Interviewer: The target is the epsilon chain of cyanobacterial ATP synthase: MTLTVQVVTPAGVVWQAIAQEVILPSTTGHLGVLSGHIPLMTFIDTGVMRVRTGQEWMAIAVMNGFAQIGADEVTVIVNGAECGNQIDRQVAQADVDAATEQVTQAESRRDRIKADQALKRAQVRLKATQET

The starting design is an 87-residue minibinder: MKLNLKEVRKLFRRILEKFASLMISQLAEAKKKGPKHYKKAKDEVEKQLKKAAKIYQDFEENYKEQEKKEKKSDKKDDDDDFFKDFQ

Modelled complex:
Amino acid sequence: MTLTVQVVTPAGVVWQAIAQEVILPSTTGHLGVLSGHIPLMTFIDTGVMRVRTGQEWMAIAVMNGFAQIGADEVTVIVNGAECGNQIDRQVAQADVDAATEQVTQAESRRDRIKADQALKRAQVRLKATQET
Amino acid sequence: MKLNLKEVRKLFRRILEKFASLMISQLAEAKKKGPKHYKKAKDEVEKQLKKAAKIYQDFEENYKEQEKKEKKSDKKDDDDDFFKDFQ
């Protein structure tokens, strides 16, 4: 009982494999997908998706986008993605620290919005290194 | 990486079109149930379409940046001046 999983960004396919389970950061909460899941389209929030191949879990940091589920296929189309095991945890932590400082120093609404987006991305990247 | 850049863009657009079609179907079903249900569905569909539009806008910006990088690599033949300094 397997799923065909594909994670796609504007730069191409970041990850593709046969999996037994996928957990997606949907806008309505974490969405678990197994073989036989009914057809569904959902938004993907910036967050960590998890994929089980065999008995191993992988974490993938994903930016906002969509997922299409059906016929034992999961297609995740997002604005960015990184496999958690390819992210240096120490670098990810430093990125969170730097982005936190940028939020506290933002002086305009535009700068605050950009700083909040950068902080969210950094937090998700760090979380992906910790959940792998 | 089995999808080229244009195929990724087409895939995103196809998924977005399916999403919009689903939203239109939801409005049609709510309209059959009366004006109260239609108004509620319309408010929800507008919210979801706004979110989809923002995601698409972000995608198009990222696609243009990726397209620019690929075209720039094709036009780097005359940047040899840097390497000539090492010869």
């Amino acid at each position: 009982m397997t799923l065909t999983v594909q994670v796609v960004t504007p730069a191409g396919v970041v990850w593709q494999a046969i999996a037994q389970e996928v957990i997606l950061p949907s806008t309505t909460g974490h969405l678990g997908v197994l073989s036989g899941h009914i057809p569904l389209m959902t938004f993907i929030d910036t967050g960590v998706m998890r994929v089980r191949t065999g008995q191993e879990w992988m974490a993938i940091a994903v930016m906002n986008g969509f997922a299409q589920i059906g016929a034992d296929e999961v297609t995740v189309i997002v604005n960015g993605a990184e496999c958690g095991n390819q992210i240096d945890r120490q670098v990810a932590q430093a990125d969170v620290d730097a982005a936190t400082e940028q939020v506290t120093q933002a002086e305009s609404r535009r700068d605050r919005i950009k700083a909040d987006q950068a902080l969210k991305r950094a937090q998700v990247r760090l979380k992906a290194t910790q959940e792998t | 990486m089995k999808l080229n850049l244009k195929e990724v863009r087409k895939l995103f657009r196809r998924i977005l079109e399916k999403f919009a079609s689903l939203m239109i179907s939801q409005l049609a079903e709510a309209k059959k149930k009366g004006p109260k249900h239609y108004k509620k569905a319309k408010d929800e569909v507008e919210k979801q379409l706004k979110k989809a539009a923002k995601i698409y806008q972000d995608f198009e910006e990222n696609y243009k940046e990726q397209e620019k990088k690929e075209k720039k690599s094709d036009k780097k033949d005359d940047d040899d001046d840097f390497f000539k300094d090492f010869q």

Where do they meet?

Designer: The binder's first two helices lie across the target's strands, covering Val8, Met41, Phe43, Phe66 and Ile77, and reach loop residues Pro10 and Asn79. All structures and binding outcomes here are computed rather than measured.

Interviewer: The binder's Val8 touches the target's own Val8. What happens to binding with p.Val8Glu?

Designer: It likely goes down. Glutamate keeps that contact and reaches target Gly12, but binder Leu16, Ala52 and Ile55 lose target Phe66. A charge probably suits this nonpolar spot poorly.

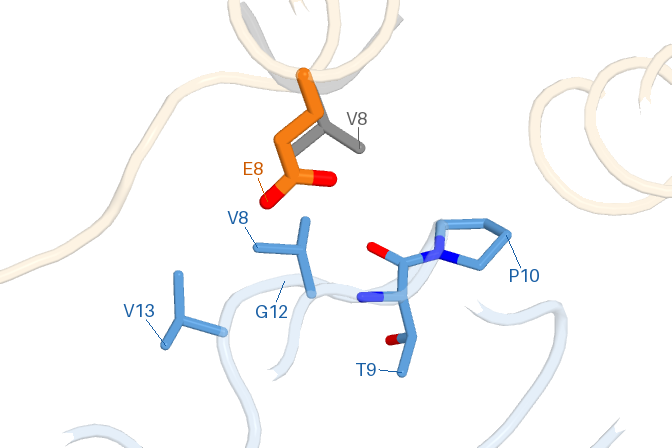
The p.Val8Glu mutation beside target Val8 and Gly12, with the old side chain gray, the new one orange and target residues blue. In every panel, a dashed line is a polar contact in that particular model; the text follows the consensus of the predictions, so the two can differ.

Interviewer: Binder Asp85, in the third helix, makes no steady target contact. What would you anticipate from p.Asp85Leu?

Designer: Essentially no predicted change. Leucine finds no lasting partner either.

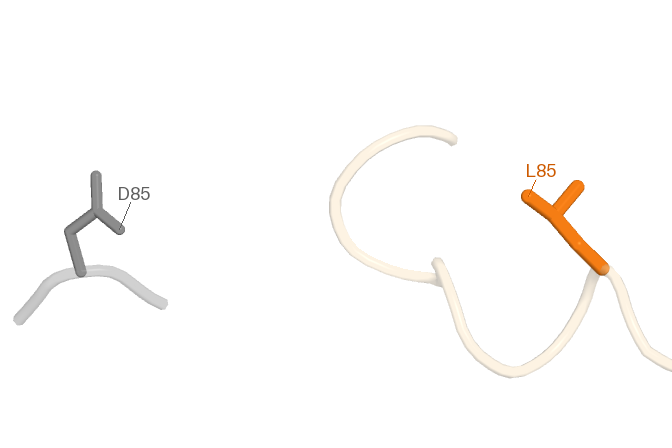
The p.Asp85Leu mutation, old binder overlaid on the new pose, with no target residue near enough to draw.

Interviewer: In the second helix, Ala52 touches target Phe43 and Phe66, while Phe59 meets target Pro10 and makes a backbone hydrogen bond with Asn79. Is p.Ala52Val/p.Phe59Tyr stronger or weaker?

Designer: Weaker, by prediction. Tyrosine keeps both interactions, while valine loses Phe66. Either branching or the added hydroxyl could be responsible.

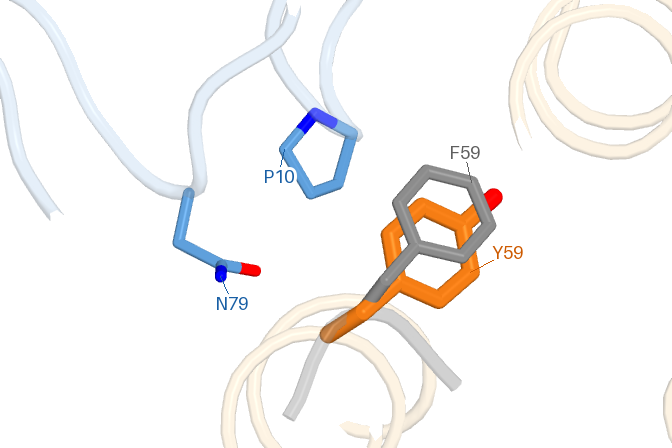
The p.Phe59Tyr mutation with target Pro10 and Asn79.

Interviewer: Binder Asp80 has no steady partner on the target. Is p.Asp80Lys beneficial?

Designer: No, it looks inconsequential in the model. Lysine also stays clear, which probably explains why reversing the charge matters so little.

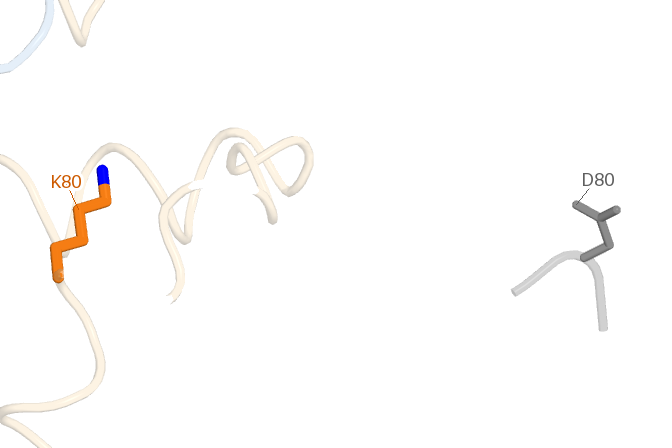
The p.Asp80Lys mutation, old binder overlaid on the new pose, too far from the target for any of its residues to appear.

Interviewer: Binder Asn62, like Phe59, touches target Pro10 and hydrogen-bonds with Asn79. What does p.Phe59Leu/p.Asn62Asp do?

Designer: Predicted binding falls sharply, and no reliable pose emerges. Losing the ring and replacing an amide with a charge are both plausible causes.

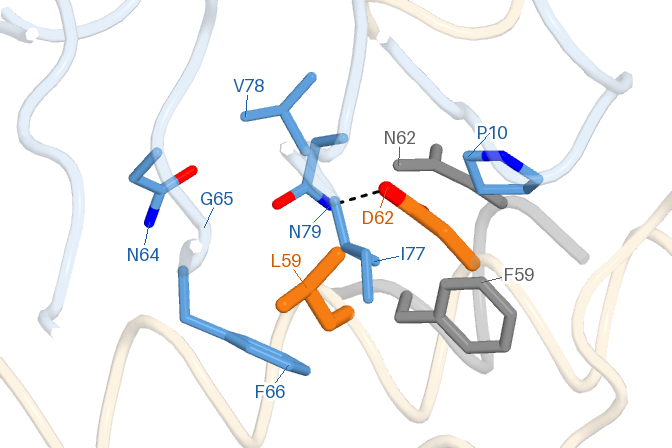
The p.Phe59Leu/p.Asn62Asp mutations near target Pro10, Ile77 and Asn79.

Interviewer: In the first helix, Val8 meets target Val8, and Phe12 rests on target Phe66 and Ile77. What would you expect from p.Val8Phe/p.Phe12Asp?

Designer: A steep predicted decline, with the binder's placement uncertain. Aspartate against hydrophobic side chains is likely costly, though the new ring may also crowd the interface.

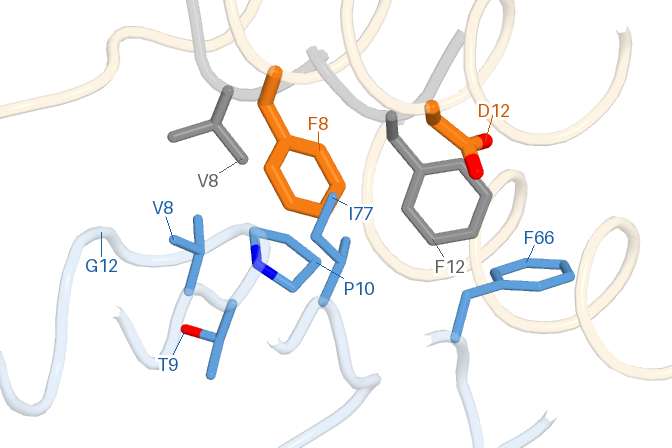
The p.Val8Phe/p.Phe12Asp mutations with target Val8, Phe66 and Ile77.

Interviewer: Phe12 covers that same pair, and binder Lys18 lies against target Met41. Stronger or weaker with p.Phe12Leu/p.Lys18Asn?

Designer: Weaker in the model. Leucine keeps Phe66 but loses Ile77, asparagine only grazes Met41 and Gln68, and binder Phe19 leaves Phe66. Both replacements may be too short.

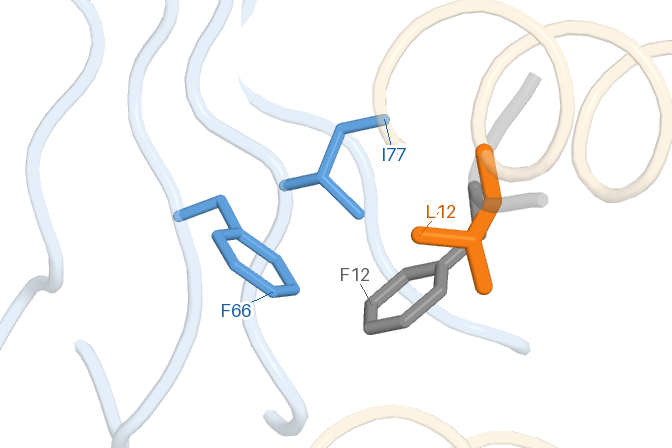
The p.Phe12Leu mutation with target Phe66 and Ile77.

Interviewer: Binder Phe19 sits against target Phe43 and Phe66. Does p.Phe19Arg help?

Designer: No, it is predicted to hurt. Arginine keeps Phe43 and hydrogen-bonds to the target's Met41 backbone, but both it and binder Ala52 lose Phe66. The bond apparently cannot replace aromatic packing.

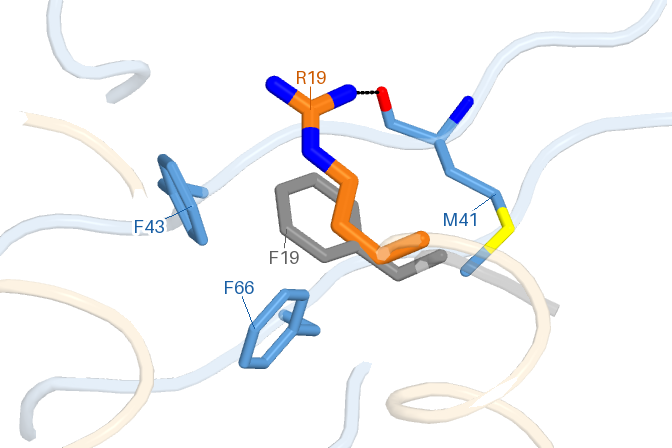
The p.Phe19Arg mutation with target Met41, Phe43 and Phe66.

Interviewer: Binder Leu11 contacts target Ile77, while Asp58 just brushes target Asn64 and Asn79. What happens with p.Leu11Ile/p.Asp58Asn?

Designer: Binding likely drops. Isoleucine only skims Thr75 and Ile77, and asparagine hardly reaches Asn79. Looser packing at position 11 could explain it, but the charge changes too.

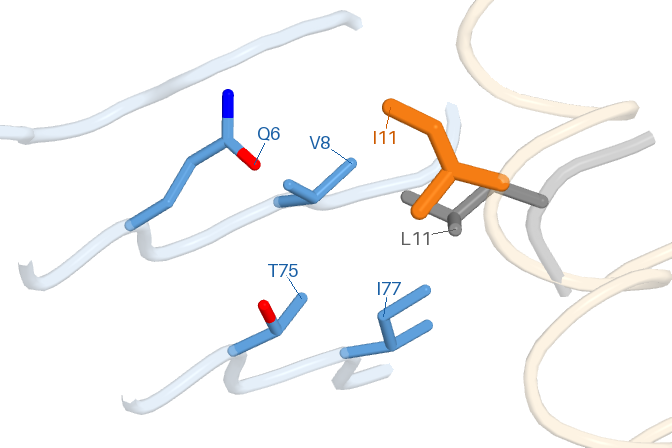
The p.Leu11Ile mutation near target Thr75 and Ile77.

Interviewer: Ala52 lies against target Phe43 and Phe66. What do you anticipate from p.Ala52Arg?

Designer: About the same predicted binding. Arginine keeps only Phe43, while binder Phe19 adds target Met41 and Thr42, and binder Leu3 adds target Val8. These gains may compensate, and position 52 evidently need not be small.

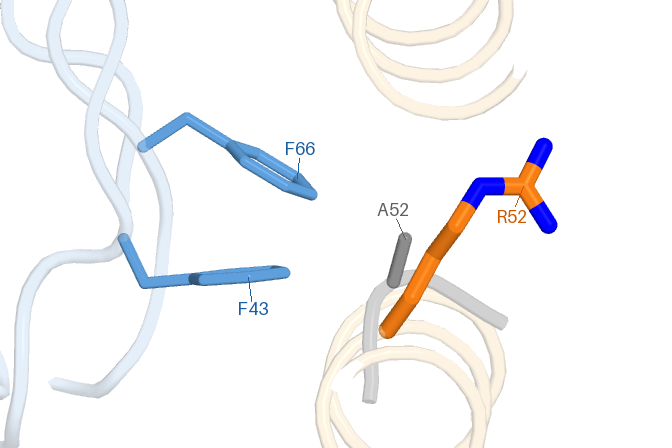
The p.Ala52Arg mutation with target Phe43 and Phe66.

Interviewer: Leu11 rests on target Ile77. Is p.Leu11Phe stronger or weaker than the baseline?

Designer: Weaker, the prediction says. The ring keeps Ile77 and adds target Thr75, so the contacts don't explain the decline.

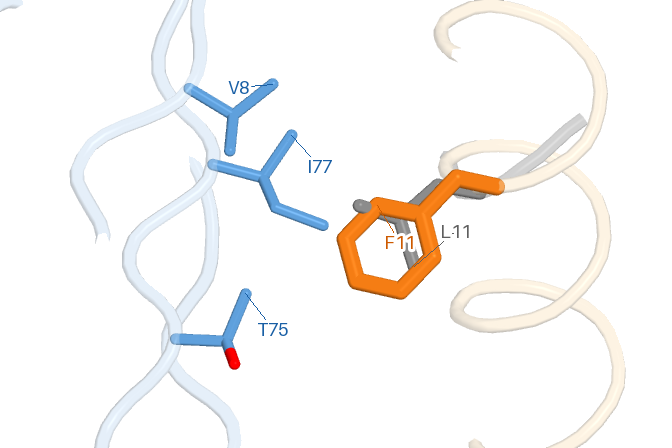
The p.Leu11Phe mutation with target Val8, Thr75 and Ile77.

Interviewer: Binder Gln48 touches target Phe43. Ile55 spans target Phe43, Gly65 and Phe66, with a backbone hydrogen bond to Asn79. Is p.Gln48Trp/p.Ile55Gln beneficial?

Designer: No, it is predicted to be severely detrimental, leaving no trustworthy pose. A polar amide may suit that hydrophobic patch badly, but tryptophan's bulk could contribute.

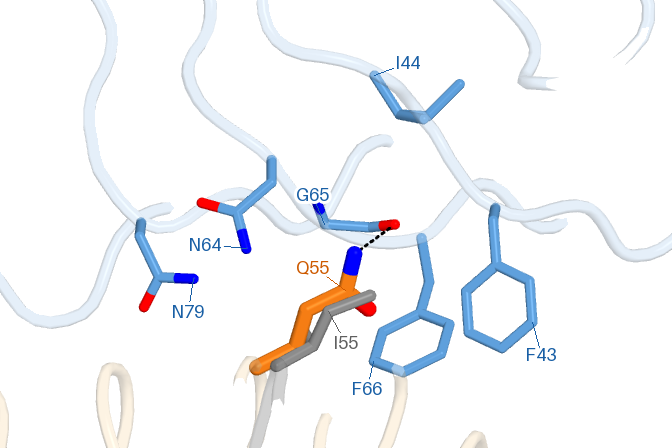
The p.Ile55Gln mutation with target Phe43, Gly65, Phe66 and Asn79.

Interviewer: Tyr63, in the second helix, only grazes target Pro10. What happens with p.Tyr63Leu?

Designer: Binding likely goes up, and this mutant becomes the baseline. Leucine settles onto Pro10, perhaps fitting its nonpolar ring better. Binder Leu11, Phe19 and Phe59 gain target Val8, Met41 and Thr9, respectively. The gain comes despite losing binder Lys51's salt bridge to target Asp45 and Ile55's backbone bond to Asn79.

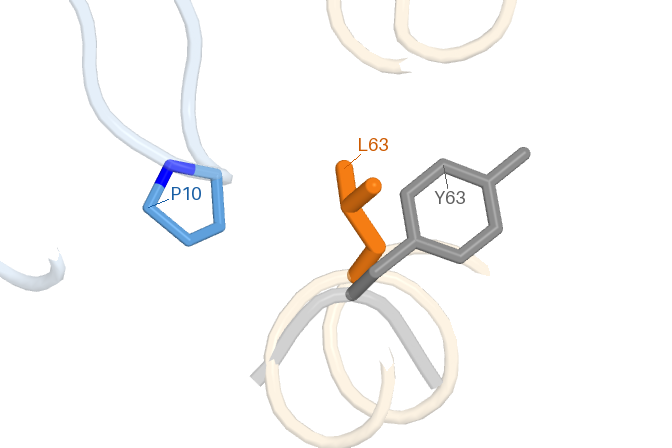
The p.Tyr63Leu mutation with target Pro10.

Interviewer: Phe59 now contacts target Thr9, Pro10, Ile77, Val78 and Asn79, keeping its backbone hydrogen bond. What would p.Phe59Asn bring?

Designer: A large predicted decline, without a dependable pose. A small polar side chain probably cannot fill the ring's place.

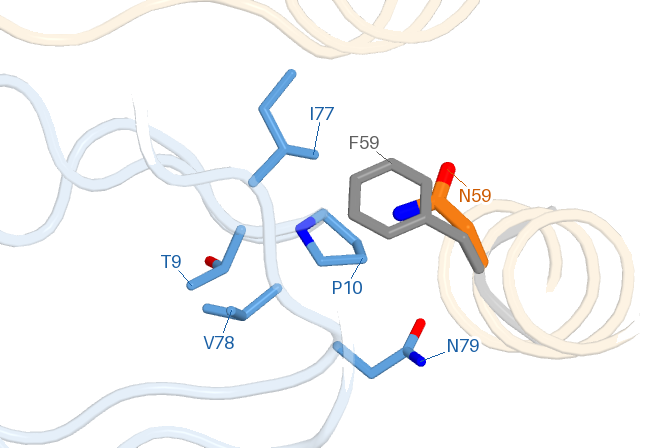
The p.Phe59Asn mutation among target Thr9, Pro10, Ile77, Val78 and Asn79.

Interviewer: Phe12 still touches target Phe66 and Ile77, and Lys18 target Met41. Stronger or weaker with p.Phe12Tyr/p.Lys18Arg?

Designer: Much weaker in the model. Tyrosine keeps both partners, arginine only brushes Met41 and Gln68, and binder Phe19 loses Phe66. Burying a hydroxyl might be costly, but neither mutation is isolated.

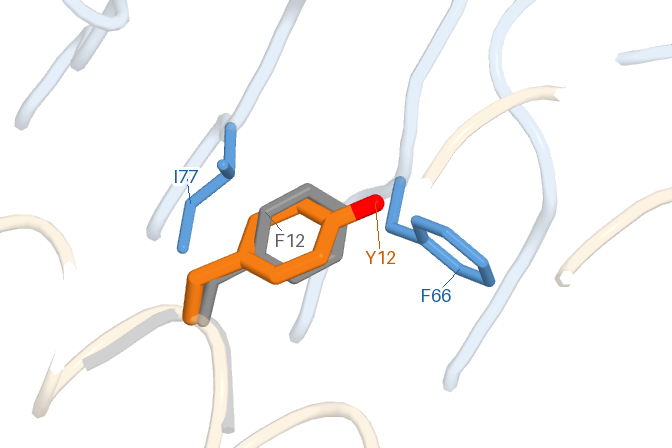
The p.Phe12Tyr mutation with target Phe66 and Ile77.

Interviewer: Leu11 meets target Val8 and Ile77, and Phe19 covers target Met41, Phe43 and Phe66. Does p.Leu11Gln/p.Phe19Trp help?

Designer: No, predicted binding suffers greatly. Glutamine makes only glancing contact with target Gln6, Val8 and Ile77, and tryptophan loses Phe66. Both may loosen the hydrophobic packing.

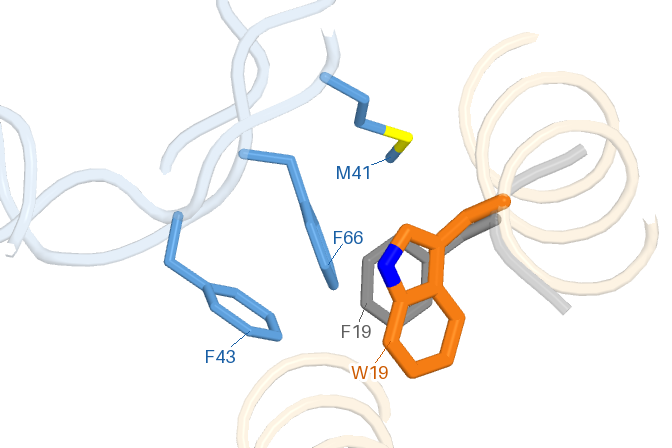
The p.Phe19Trp mutation with target Met41, Phe43 and Phe66.

Interviewer: Phe86, in the third helix, has no steady target contact. What happens with p.Phe86Trp?

Designer: Binding likely stays put. Tryptophan also remains off the interface, though binder Leu11 loses target Ile77.

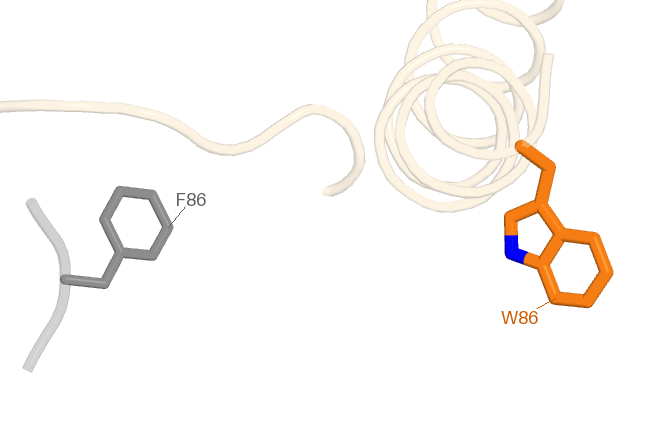
The p.Phe86Trp mutation, old binder overlaid on the new pose, with no target residue in drawing range.

Interviewer: Binder Val8 touches target Val8, and Asp80 has no steady partner. What would you anticipate from p.Val8Ile/p.Asp80Lys?

Designer: A predicted improvement, so both mutations join the baseline. Isoleucine contacts target Val8 and Gly12, and binder Met1 gains a backbone hydrogen bond with target Gln16. Lys80 stays clear and changed little alone on the earlier baseline, making isoleucine the likelier cause. Glutamate reached Gly12 too, so staying nonpolar seems to matter.

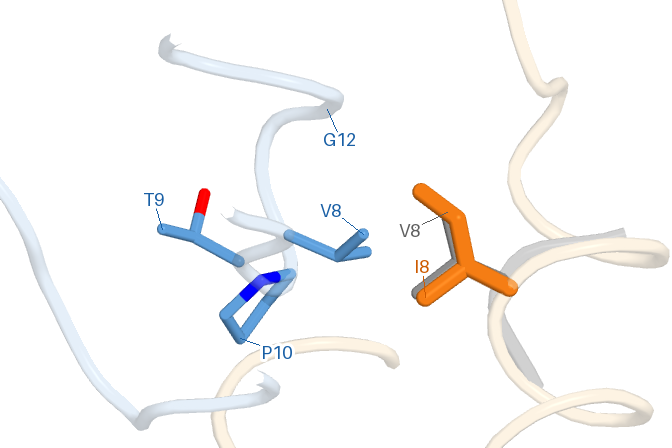
The p.Val8Ile mutation with target Val8, Thr9, Pro10 and Gly12.

Interviewer: Which design comes out best overall?

Designer: The one carrying p.Val8Ile/p.Tyr63Leu/p.Asp80Lys, with a confidently modelled interface and far better predicted binding than the start: MKLNLKEIRKLFRRILEKFASLMISQLAEAKKKGPKHYKKAKDEVEKQLKKAAKIYQDFEENLKEQEKKEKKSDKKDDDKDFFKDFQ

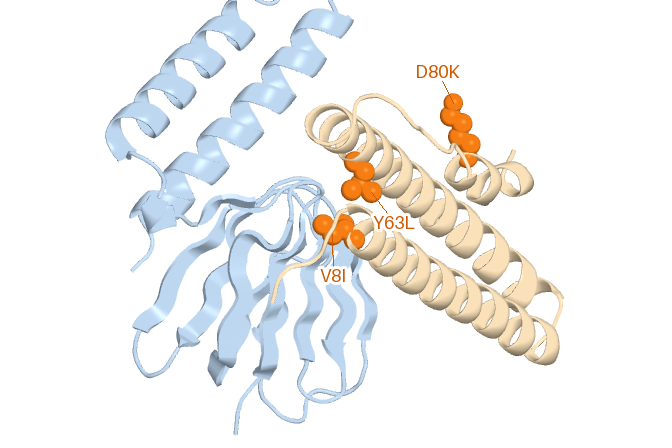
The final complex, target pale blue and binder pale orange, with side chains that differ from the start as orange spheres.

Interviewer: What does this target want from a binder?

Designer: The predictions favor closely fitted hydrophobic side chains. On the first helix, that means Ile8 against target Val8, Leu11 on Ile77, Phe12 across Phe66 and Ile77, and Phe19 over Met41, Phe43 and Phe66. On the second, it means Ile55 on the two target phenylalanines, with Phe59 and Leu63 around Pro10, and the amide of Asn62 bonding to target Asn79. The support for Phe12, Ile55 and Asn62 comes only from paired mutations.

The predictions disfavor charged or polar replacements at the hydrophobic positions, and extra bulk at position 11. Position 52 tolerates arginine, the salt bridge to target Asp45 appears dispensable, and single mutations in the third helix make little difference.